# Reading a nanobody interface on the anti-sigma F factor antagonist

The starting design is a nanobody set against a mostly helical face of the anti-sigma F factor antagonist from Clostridia. All structures and binding outcomes here are predictions, with no affinity measurements behind them.

Target sequence: MLLNTVTMDGSLVVKVKGELDLLTAETFRNLVERELNRGRAQNLILDMEHVSFIDSSGLGVILGRYRRIREQGGTMAIVGVKPHVKRILELAGIMGIIKIYEETDQALADVN

Starting nanobody: EVQLVESGGGLVQAGGSLRLSCVASGIEGLSDLMAWYRQPPGNERDWVATIYGDEEIYADSVKGRFTVSRDNAKNTLYLQMNSLEPEDTATYYCWDDERKIWGQGTLVTVSS

Structure prediction before any mutation:
């Protein structure tokens, strides 16, 4: 799993490449929490364009980040979800609370 | 083989309360991510609530009225439904995300 972060216009953009699963979820959680603790971003944009697989552990860390962002008054968005990953997010109810966008620029415009 | 059995459905007047249970049998207990869905008569199955650890998320239509919880010692998922309205009438299903299985459903009818 590869993670890249950038803060843009008060939003933390996290790009994930690979699997978001039992083996990688804690690394993802720790990095995102560290970046959010810097206090430079109110919103979180999760770019999943290159995510090939997600399991319940990956869903759990997404939910935890949603709770963190909501508690600080921000908005969370997801970008670039492959069809099989979208189905997994849908069944878990995530699409009922987090909007999905095709492009990062769309998500940046809506969360601000 | 894992089976999910819902119970606690019945006829209740508007404004009333019900508690649904979903018991996992034959096994290791509930998955980390569990959800409730409902299917109104003649309609599609709609997401209601999801629980993962300490994280709980709800559809907007039930937020503030319904509470999802679990008792891992009893392998039981609960849905406490308060302030029920006729539009809550549906067959309620539990969903085990890791095992990709549904329960058999329990019918809730809310009368005026």
């Amino acid at each position: 799993m590869l993670l890249n972060t950038v803060t843009m216009d008060g939003s933390l953009v996290v790009k994930v490449k690979g699997e978001l699963d039992l083996l990688t979820a804690e690394t993802f959680r720790n990095l995102v929490e560290r970046e959010l603790n810097r206090g430079r971003a109110q919103n979180l944009i999760l770019d999943m364009e290159h995510v090939s697989f997600i399991d319940s552990s990956g869903l759990g860390v997404i939910l935890g980040r949603y709770r963190r962002i909501r508690e600080q008054g921000g908005t969370m968005a997801i970008v670039g979800v492959k069809p099989h990953v979208k189905r997994i997010l849908e069944l878990a109810g995530i699409m009922g609370i987090i909007k999905i966008y095709e492009e990062t620029d769309q998500a940046l415009a809506d969360v601000n | 083989e894992v089976q999910l059995v819902e119970s606690g459905g019945g006829l209740v007047q508007a404004g009333g309360s019900l508690r649904l249970s979903c018991v996992a049998s034959g096994i290791e207990g509930l998955s980390d991510l569990m959800a409730w869905y409902r299917q109104p008569p003649g309609n599609e199955r709609d997401w209601v609530a999801t629980i993962y650890g300490d994280e709980e998320i709800y559809a907007d239509s039930v937020k503030g009225r319904f509470t999802v919880s679990r008792d891992n010692a009893k392998n039981t998922l609960y849905l406490q439904m308060n302030s029920l309205e006729p539009e809550d009438t549906a067959t309620y299903y539990c969903w085990d995300d890791e095992r990709k299985i549904w329960g058999q459903g329990t019918l809730v009818t809310v009368s005026s």

Numbering is sequential along each chain rather than by an antibody scheme. Residues belong to the binder unless marked as the target's.

Leu33 in CDR1, Tyr52, Glu55 and Ile57 in CDR2, and framework Trp47 cover a largely nonpolar surface. Framework Tyr37 and CDR2's Thr50 hydrogen-bond to the backbone of target Leu91 and Ala92, respectively. In CDR3, Trp95 rests on target Leu91 and Glu98 hydrogen-bonds to target Ser56.

Each round mutates the best design so far, called the parent.

## Round 1

Problem: Leu33 touches target Leu59 and Ala92, Tyr52 target Ser56 and Gly60, and Ile57 target Leu63, Tyr66 and Ile97. What follows from Leu33 to Ile, Tyr52 to Phe and Ile57 to Arg?

Solution: The set is predicted to be strongly deleterious, and the parent stays. No reliable pose emerges. Arginine may put a charge on a greasy patch, though its effect is not isolated.

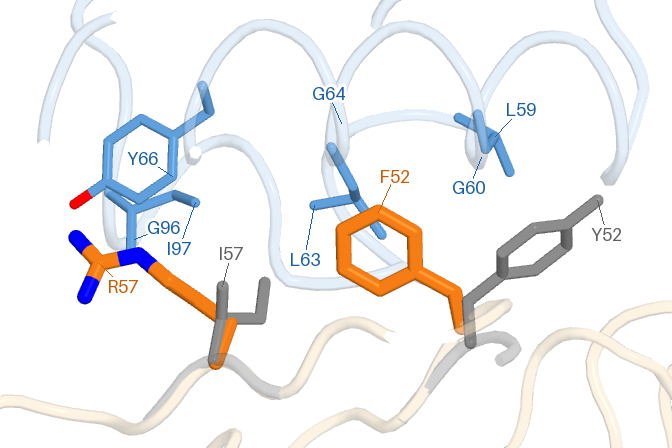
Ile57 to Arg and Tyr52 to Phe on the parent's pose near target Gly60, Leu63 and Ile97, with old side chains gray, new ones orange and target residues blue. Here and below, any dashes link polar atoms that lie close in one sampled model; a bond that most other predictions lack is treated as absent in the text.

## Round 2

Problem: CDR3's Asp97 grazes target Ser56 and Leu59. How does Asp97 to Leu fare with Tyr52 to Leu and Ile57 to Val, at the CDR2 contacts just described?

Solution: These mutations are predicted to destabilize the complex severely and are dropped. Placement becomes uncertain; perhaps leucine cannot replace the flat ring over target Gly60.

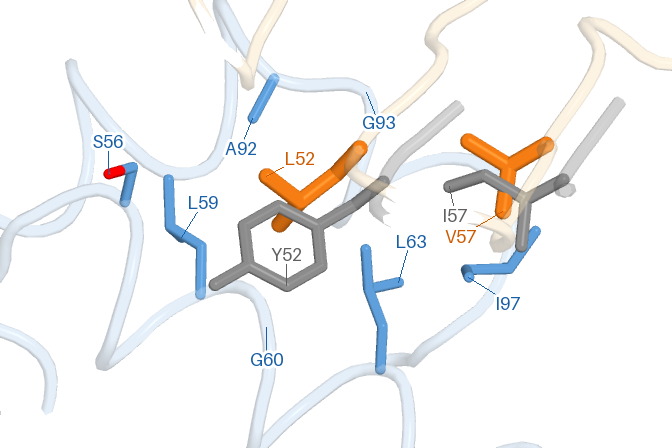
Ile57 to Val and Tyr52 to Leu near target Gly60, Leu63 and Ile97.

## Round 3

Problem: Glu28 in CDR1 and Glu56 in CDR2 make no lasting target contact, while Ile57 sits on the nonpolar patch. What about Glu28 to Ser, Glu56 to Lys and Ile57 to Val?

Solution: The combination is predicted to be deleterious, so the parent remains. Val57 keeps isoleucine's partners and the other two still make no steady contact, leaving the loss unexplained.

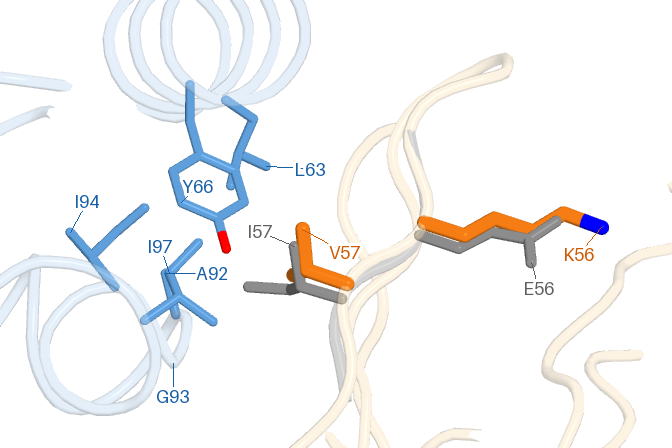
Ile57 to Val and Glu56 to Lys with target Leu63, Tyr66 and Ile97.

## Round 4

Problem: Leu33 and Thr50 both meet target Ala92, and CDR2's Tyr58 brushes target Ile97. What comes of Leu33 to Tyr, Thr50 to Ser and Tyr58 to Trp?

Solution: Marked destabilization is predicted, and the variant is discarded. It finds no dependable pose. Tyrosine may crowd leucine's site, while serine keeps threonine's hydroxyl but lacks its methyl.

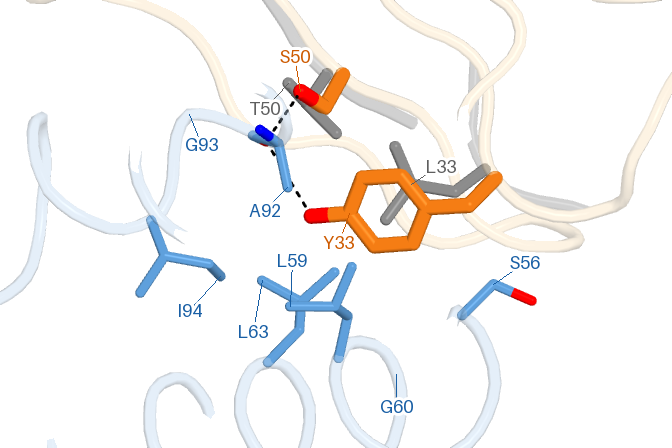
Leu33 to Tyr and Thr50 to Ser near target Leu59 and Ala92.

## Round 5

Problem: Leu33 lies on target Leu59 and Ala92, Tyr52 on target Ser56 and Gly60, and Tyr58 at the rim. How do Leu33 to Met, Tyr52 to Arg and Tyr58 to Pro behave?

Solution: They are predicted to be highly deleterious and go no further. The binder shifts: Met33 meets target Asp55, Arg52 meets target Leu22, and Pro58 has no steady partner. Asp97 gains a hydrogen bond to target Ser56's backbone, which apparently cannot offset losing Thr50's bond and some Trp47 and Glu55 packing.

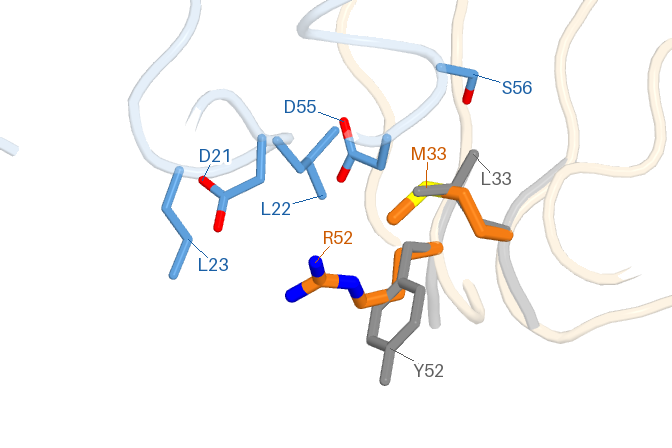
Tyr52 to Arg and Leu33 to Met near target Leu22 and Asp55, with the parent laid onto the new pose.

## Round 6

Problem: Leu33 makes nonpolar contacts, CDR2's Asp54 skims target Arg67, and Glu98 bonds to target Ser56. What is the effect of Leu33 to His, Asp54 to Thr and Glu98 to Leu?

Solution: The complex is predicted to be greatly destabilized, so nothing carries forward. No convincing pose remains. Histidine may be too polar against target Leu59, and Leu98's side chain cannot hydrogen-bond.

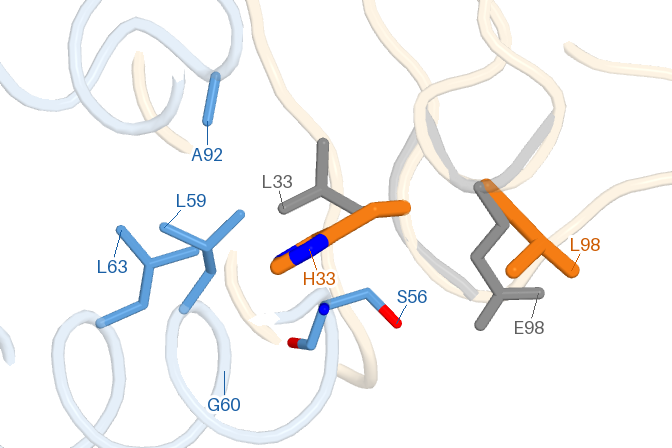
Leu33 to His and Glu98 to Leu on the parent's pose near target Ser56 and Leu59.

## Round 7

Problem: Leu33, Thr50 and Tyr52 span the site from target Ala92 to Gly60. Where do Leu33 to Val, Thr50 to Met and Tyr52 to Ser lead?

Solution: A strongly deleterious effect is predicted; the parent stands. The binding mode is unresolved. Two side chains shrink and Thr50's hydroxyl disappears, plausibly costing both packing and a hydrogen bond.

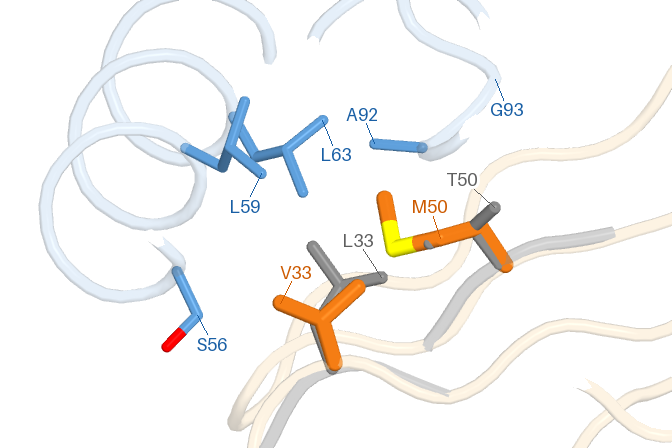
Leu33 to Val and Thr50 to Met on the parent's pose near target Leu59 and Ala92.

## Round 8

Problem: Tyr52 covers target Ser56 and Gly60, Glu55 touches target Leu63 and salt-bridges target Arg67, and Tyr58 brushes target Ile97. What do Tyr52 to His, Glu55 to Val and Tyr58 to Trp do?

Solution: Together they are predicted to be beneficial, giving a new parent. His52 stays over target Gly60 and hydrogen-bonds to target Ser56's backbone. Val55 rests on target Leu63, Asp54 takes over the salt bridge, and Trp58 remains peripheral. The gain may come from pairing nonpolar surfaces without sacrificing the charge pair.

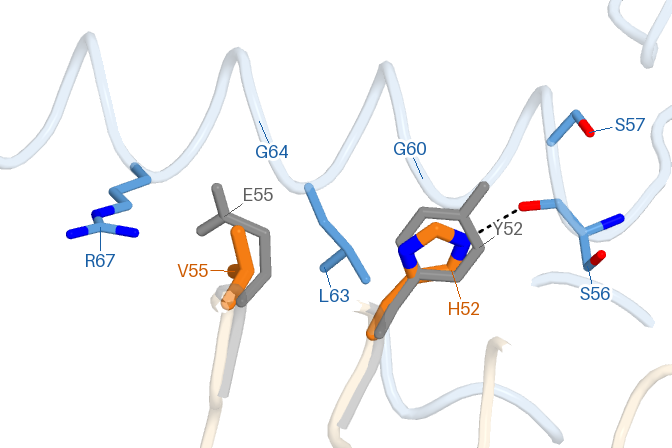
Tyr52 to His and Glu55 to Val with target Ser56, Gly60, Leu63 and Arg67.

## Round 9

Problem: Ala35 in CDR1 has no steady target contact, while Glu98 bonds to and leans on target Ser56. How do Ala35 to Val and Glu98 to Asn compare?

Solution: The pair is predicted to stabilize the complex and is kept. Val35 just reaches target Leu91 and Ala92, although Thr50 stops packing against the latter. Asn98 retains the hydrogen bond. Valine may fill a small gap, but the credit cannot be divided.

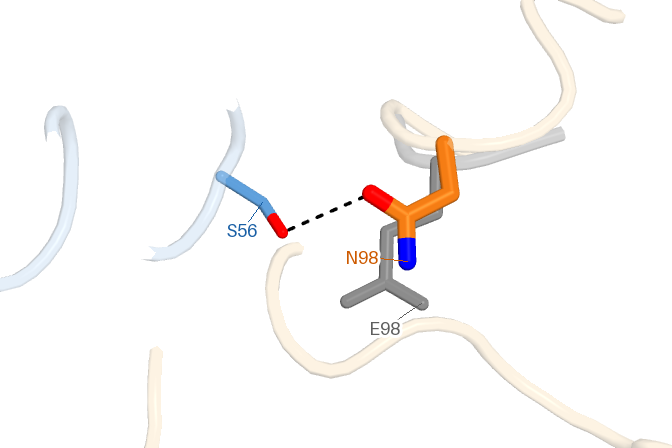
Glu98 to Asn beside target Ser56.

## Round 10

Problem: Leu30 in CDR1 has no regular partner, Ile57 contacts target Leu63, Tyr66 and Ile97, and Trp58 grazes that Ile97. What results from Leu30 to Ile, Ile57 to Val and Trp58 back to Tyr?

Solution: This variant becomes the parent, since the mutations are predicted to be beneficial. Their contacts are unchanged and offer no explanation. Val57 also appeared in rounds 2 and 3, so the accompanying mutations seem to matter.

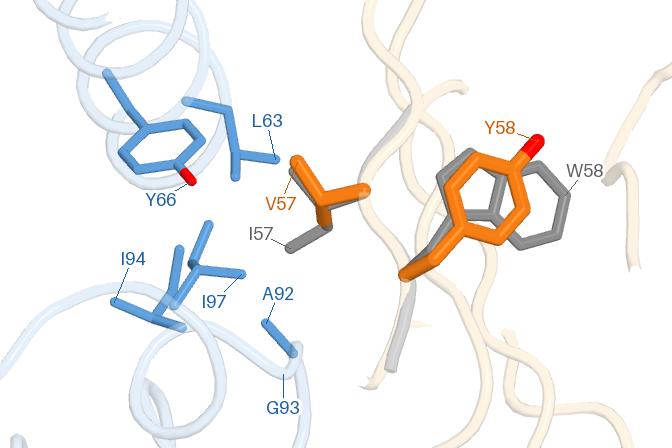
Ile57 to Val and Trp58 to Tyr near target Leu63, Tyr66 and Ile97.

## Round 11

Problem: Leu33 and Thr50 meet target Ala92, and Val55 now touches target Leu63 and Arg67. What happens with Leu33 to Phe, Thr50 to Trp and Val55 to Tyr?

Solution: They are predicted to destabilize the complex severely and are set aside. No trustworthy pose is found. The rings probably overfill the interface, and Thr50's hydroxyl is gone.

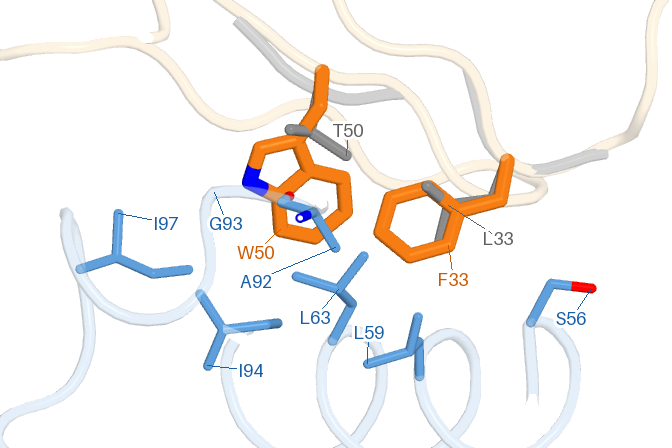
Leu33 to Phe and Thr50 to Trp on the parent's pose near target Leu59 and Ala92.

## Round 12

Problem: Val55 lies against target Leu63 and Arg67, and Asn98 now only brushes target Ser56. How do Val55 to Phe and Asn98 to Asp fare?

Solution: The parent holds, as the pair is predicted to be deleterious. Yet Phe55 adds target Tyr66 to its partners, Asp98 hydrogen-bonds to target Ser56, and His52 reaches target Leu63. Val57 loses that leucine, suggesting that the ring disturbs neighboring packing.

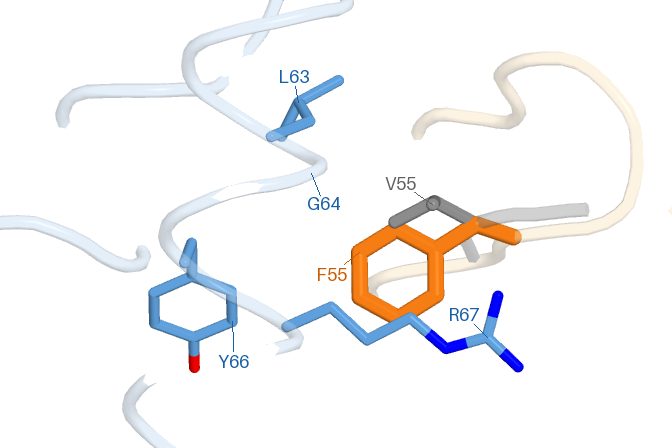
Val55 to Phe with target Leu63, Tyr66 and Arg67.

## Round 13

Problem: His52 sits over target Gly60, and Val57 on target Leu63, Tyr66 and Ile97. What follows from His52 to Arg and Val57 to Lys?

Solution: The prediction is strongly deleterious, and neither is retained. The binder has no settled placement. Long cationic side chains likely suit this nonpolar surface poorly, consistent with rounds 1 and 5.

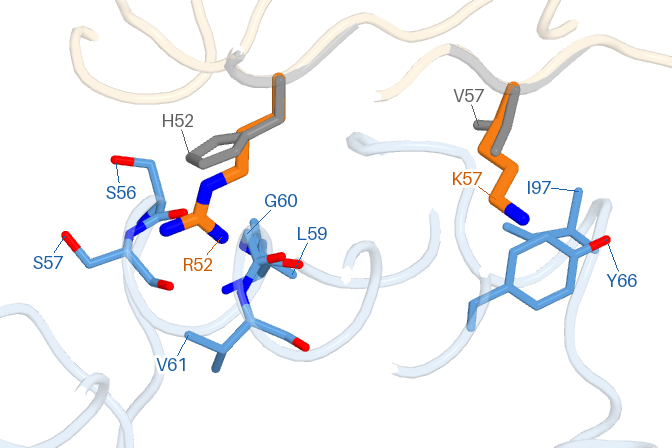
Val57 to Lys and His52 to Arg on the parent's pose near target Gly60, Tyr66 and Ile97.

## Round 14

Problem: Leu33 and Val35 now both press on target Ala92, while Tyr58 skims target Ile97. What about Leu33 to Ile, Val35 to Tyr and Tyr58 to Thr?

Solution: Severe destabilization is predicted, leaving the parent in place. Without a reliable pose, one can only infer that tyrosine outgrows valine's space or that isoleucine branches awkwardly.

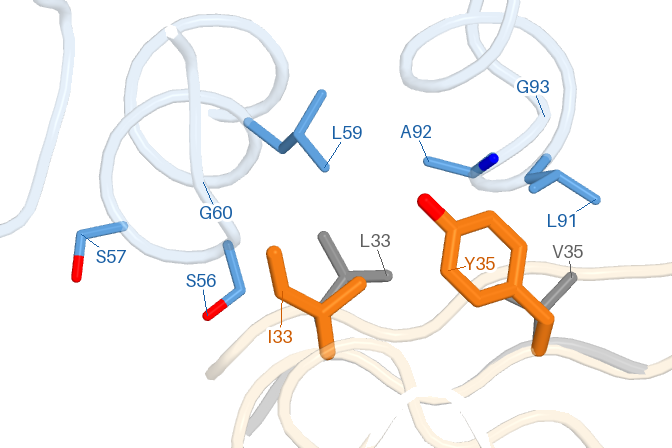
Leu33 to Ile and Val35 to Tyr on the parent's pose near target Leu59, Leu91 and Ala92.

## Round 15

Problem: Val35 touches target Ala92, Thr50 bonds to its backbone, and Asn98 grazes target Ser56. What comes of Val35 to Phe, Thr50 to Phe and Asn98 to Leu?

Solution: The trio is predicted to be highly deleterious and is dropped. Docking is uncertain, perhaps because two rings compete for one spot and neither can hydrogen-bond.

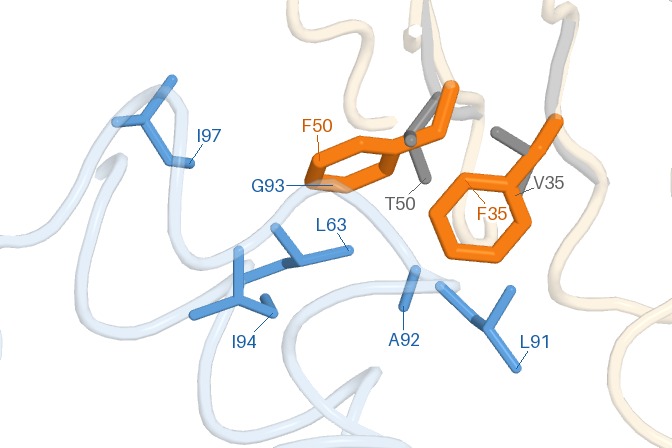
Thr50 to Phe and Val35 to Phe on the parent's pose near target Leu91 and Ala92.

## Round 16

Problem: Leu33 and Thr50 engage target Ala92, and Val55 engages target Leu63 and Arg67. How do Leu33 to Ile, Thr50 to Gly and Val55 to Ile behave?

Solution: They are predicted to destabilize the complex greatly; the parent continues. No clear pose forms. Glycine removes threonine's hydroxyl, though serine kept one in round 4 without rescuing that variant, so shape may matter too.

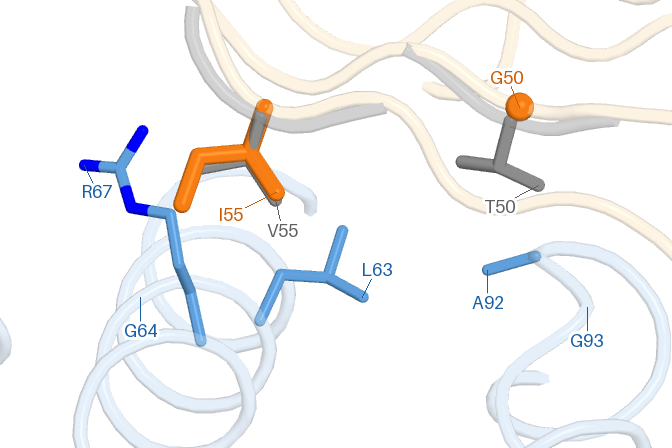
Val55 to Ile and Thr50 to Gly on the parent's pose near target Leu63, Arg67 and Ala92.

## Round 17

Problem: Leu33 and Val35 share target Ala92, and His52 covers target Gly60. Where do Leu33 to Phe, Val35 to Ile and His52 to Phe lead?

Solution: A strongly deleterious result is predicted, and the variant is abandoned. Its position is ill-defined. All three side chains grow, suggesting crowding, and position 52 loses its polarity.

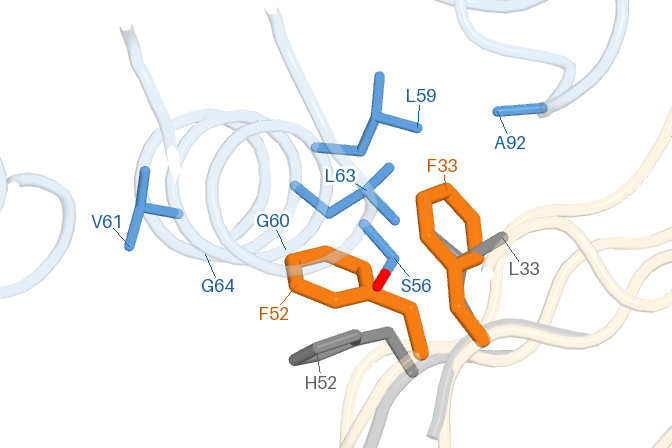
Leu33 to Phe and His52 to Phe on the parent's pose near target Leu59, Gly60 and Ala92.

## Round 18

Problem: Glu28 has no steady contact, His52 rests on target Gly60, and Val55 on target Leu63 and Arg67. What do Glu28 to Ser, His52 to Ala and Val55 to Arg do?

Solution: The complex is predicted to be sharply destabilized, so the parent stays. No credible pose appears. Alanine may leave a gap, and Arg55 may repel target Arg67.

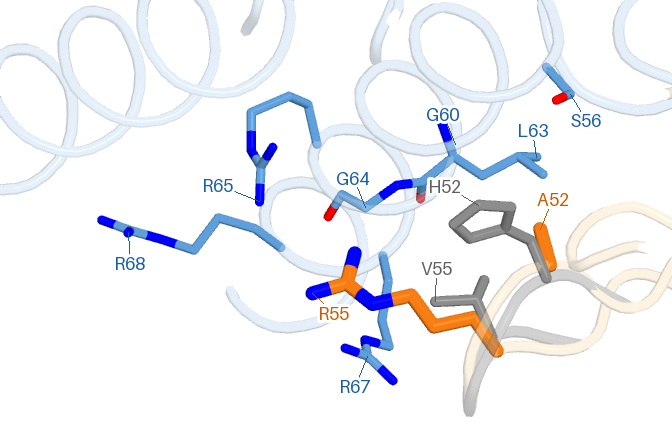
Val55 to Arg and His52 to Ala on the parent's pose near target Gly60 and Arg67.

## What this target wants

The best design comes from round 10 and is predicted to bind far better than the start, with a confidently modelled interface. It carries Leu30 to Ile, Ala35 to Val, Tyr52 to His, Glu55 to Val, Ile57 to Val and Glu98 to Asn.

Final nanobody: EVQLVESGGGLVQAGGSLRLSCVASGIEGISDLMVWYRQPPGNERDWVATIHGDVEVYADSVKGRFTVSRDNAKNTLYLQMNSLEPEDTATYYCWDDNRKIWGQGTLVTVSS

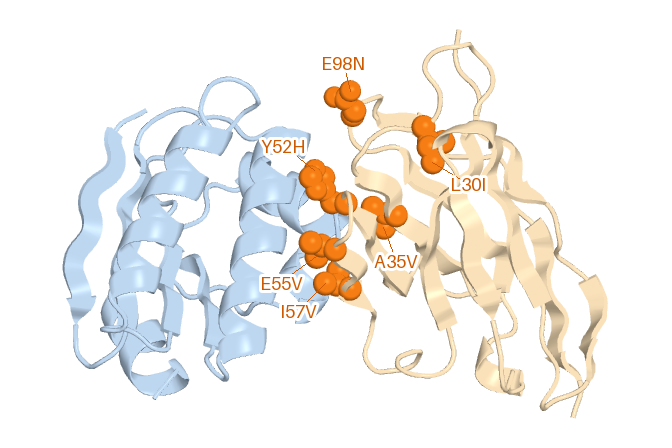
The whole final complex, target pale blue and binder pale orange, with side chains that differ from the start as orange spheres.

Around target Leu59 and Ala92, the predictions favor Leu33, a small nonpolar Val35, and Thr50 with its backbone hydrogen bond. Every variant altering position 33 or 50 is predicted to be much worse, though none alters either alone. Tyr37 bonds to the backbone of target Glu90 and Leu91, and joins Trp95 and framework Trp102 against that leucine. Trp47 covers target Gly93, Gly96 and Ile97. These aromatic residues remain untested by mutation.

Along the helix bearing target Gly60 and Leu63, the predictions favor a compact polar ring at 52 and small aliphatic side chains at 55 and 57. Position 98 appears to suit a polar residue near target Ser56. They disfavor positive charge at 52, 55 and 57, and added rings at 33, 35, 50 and 55. Since every round combines mutations, these preferences remain inferences, but they point toward close fit over added bulk.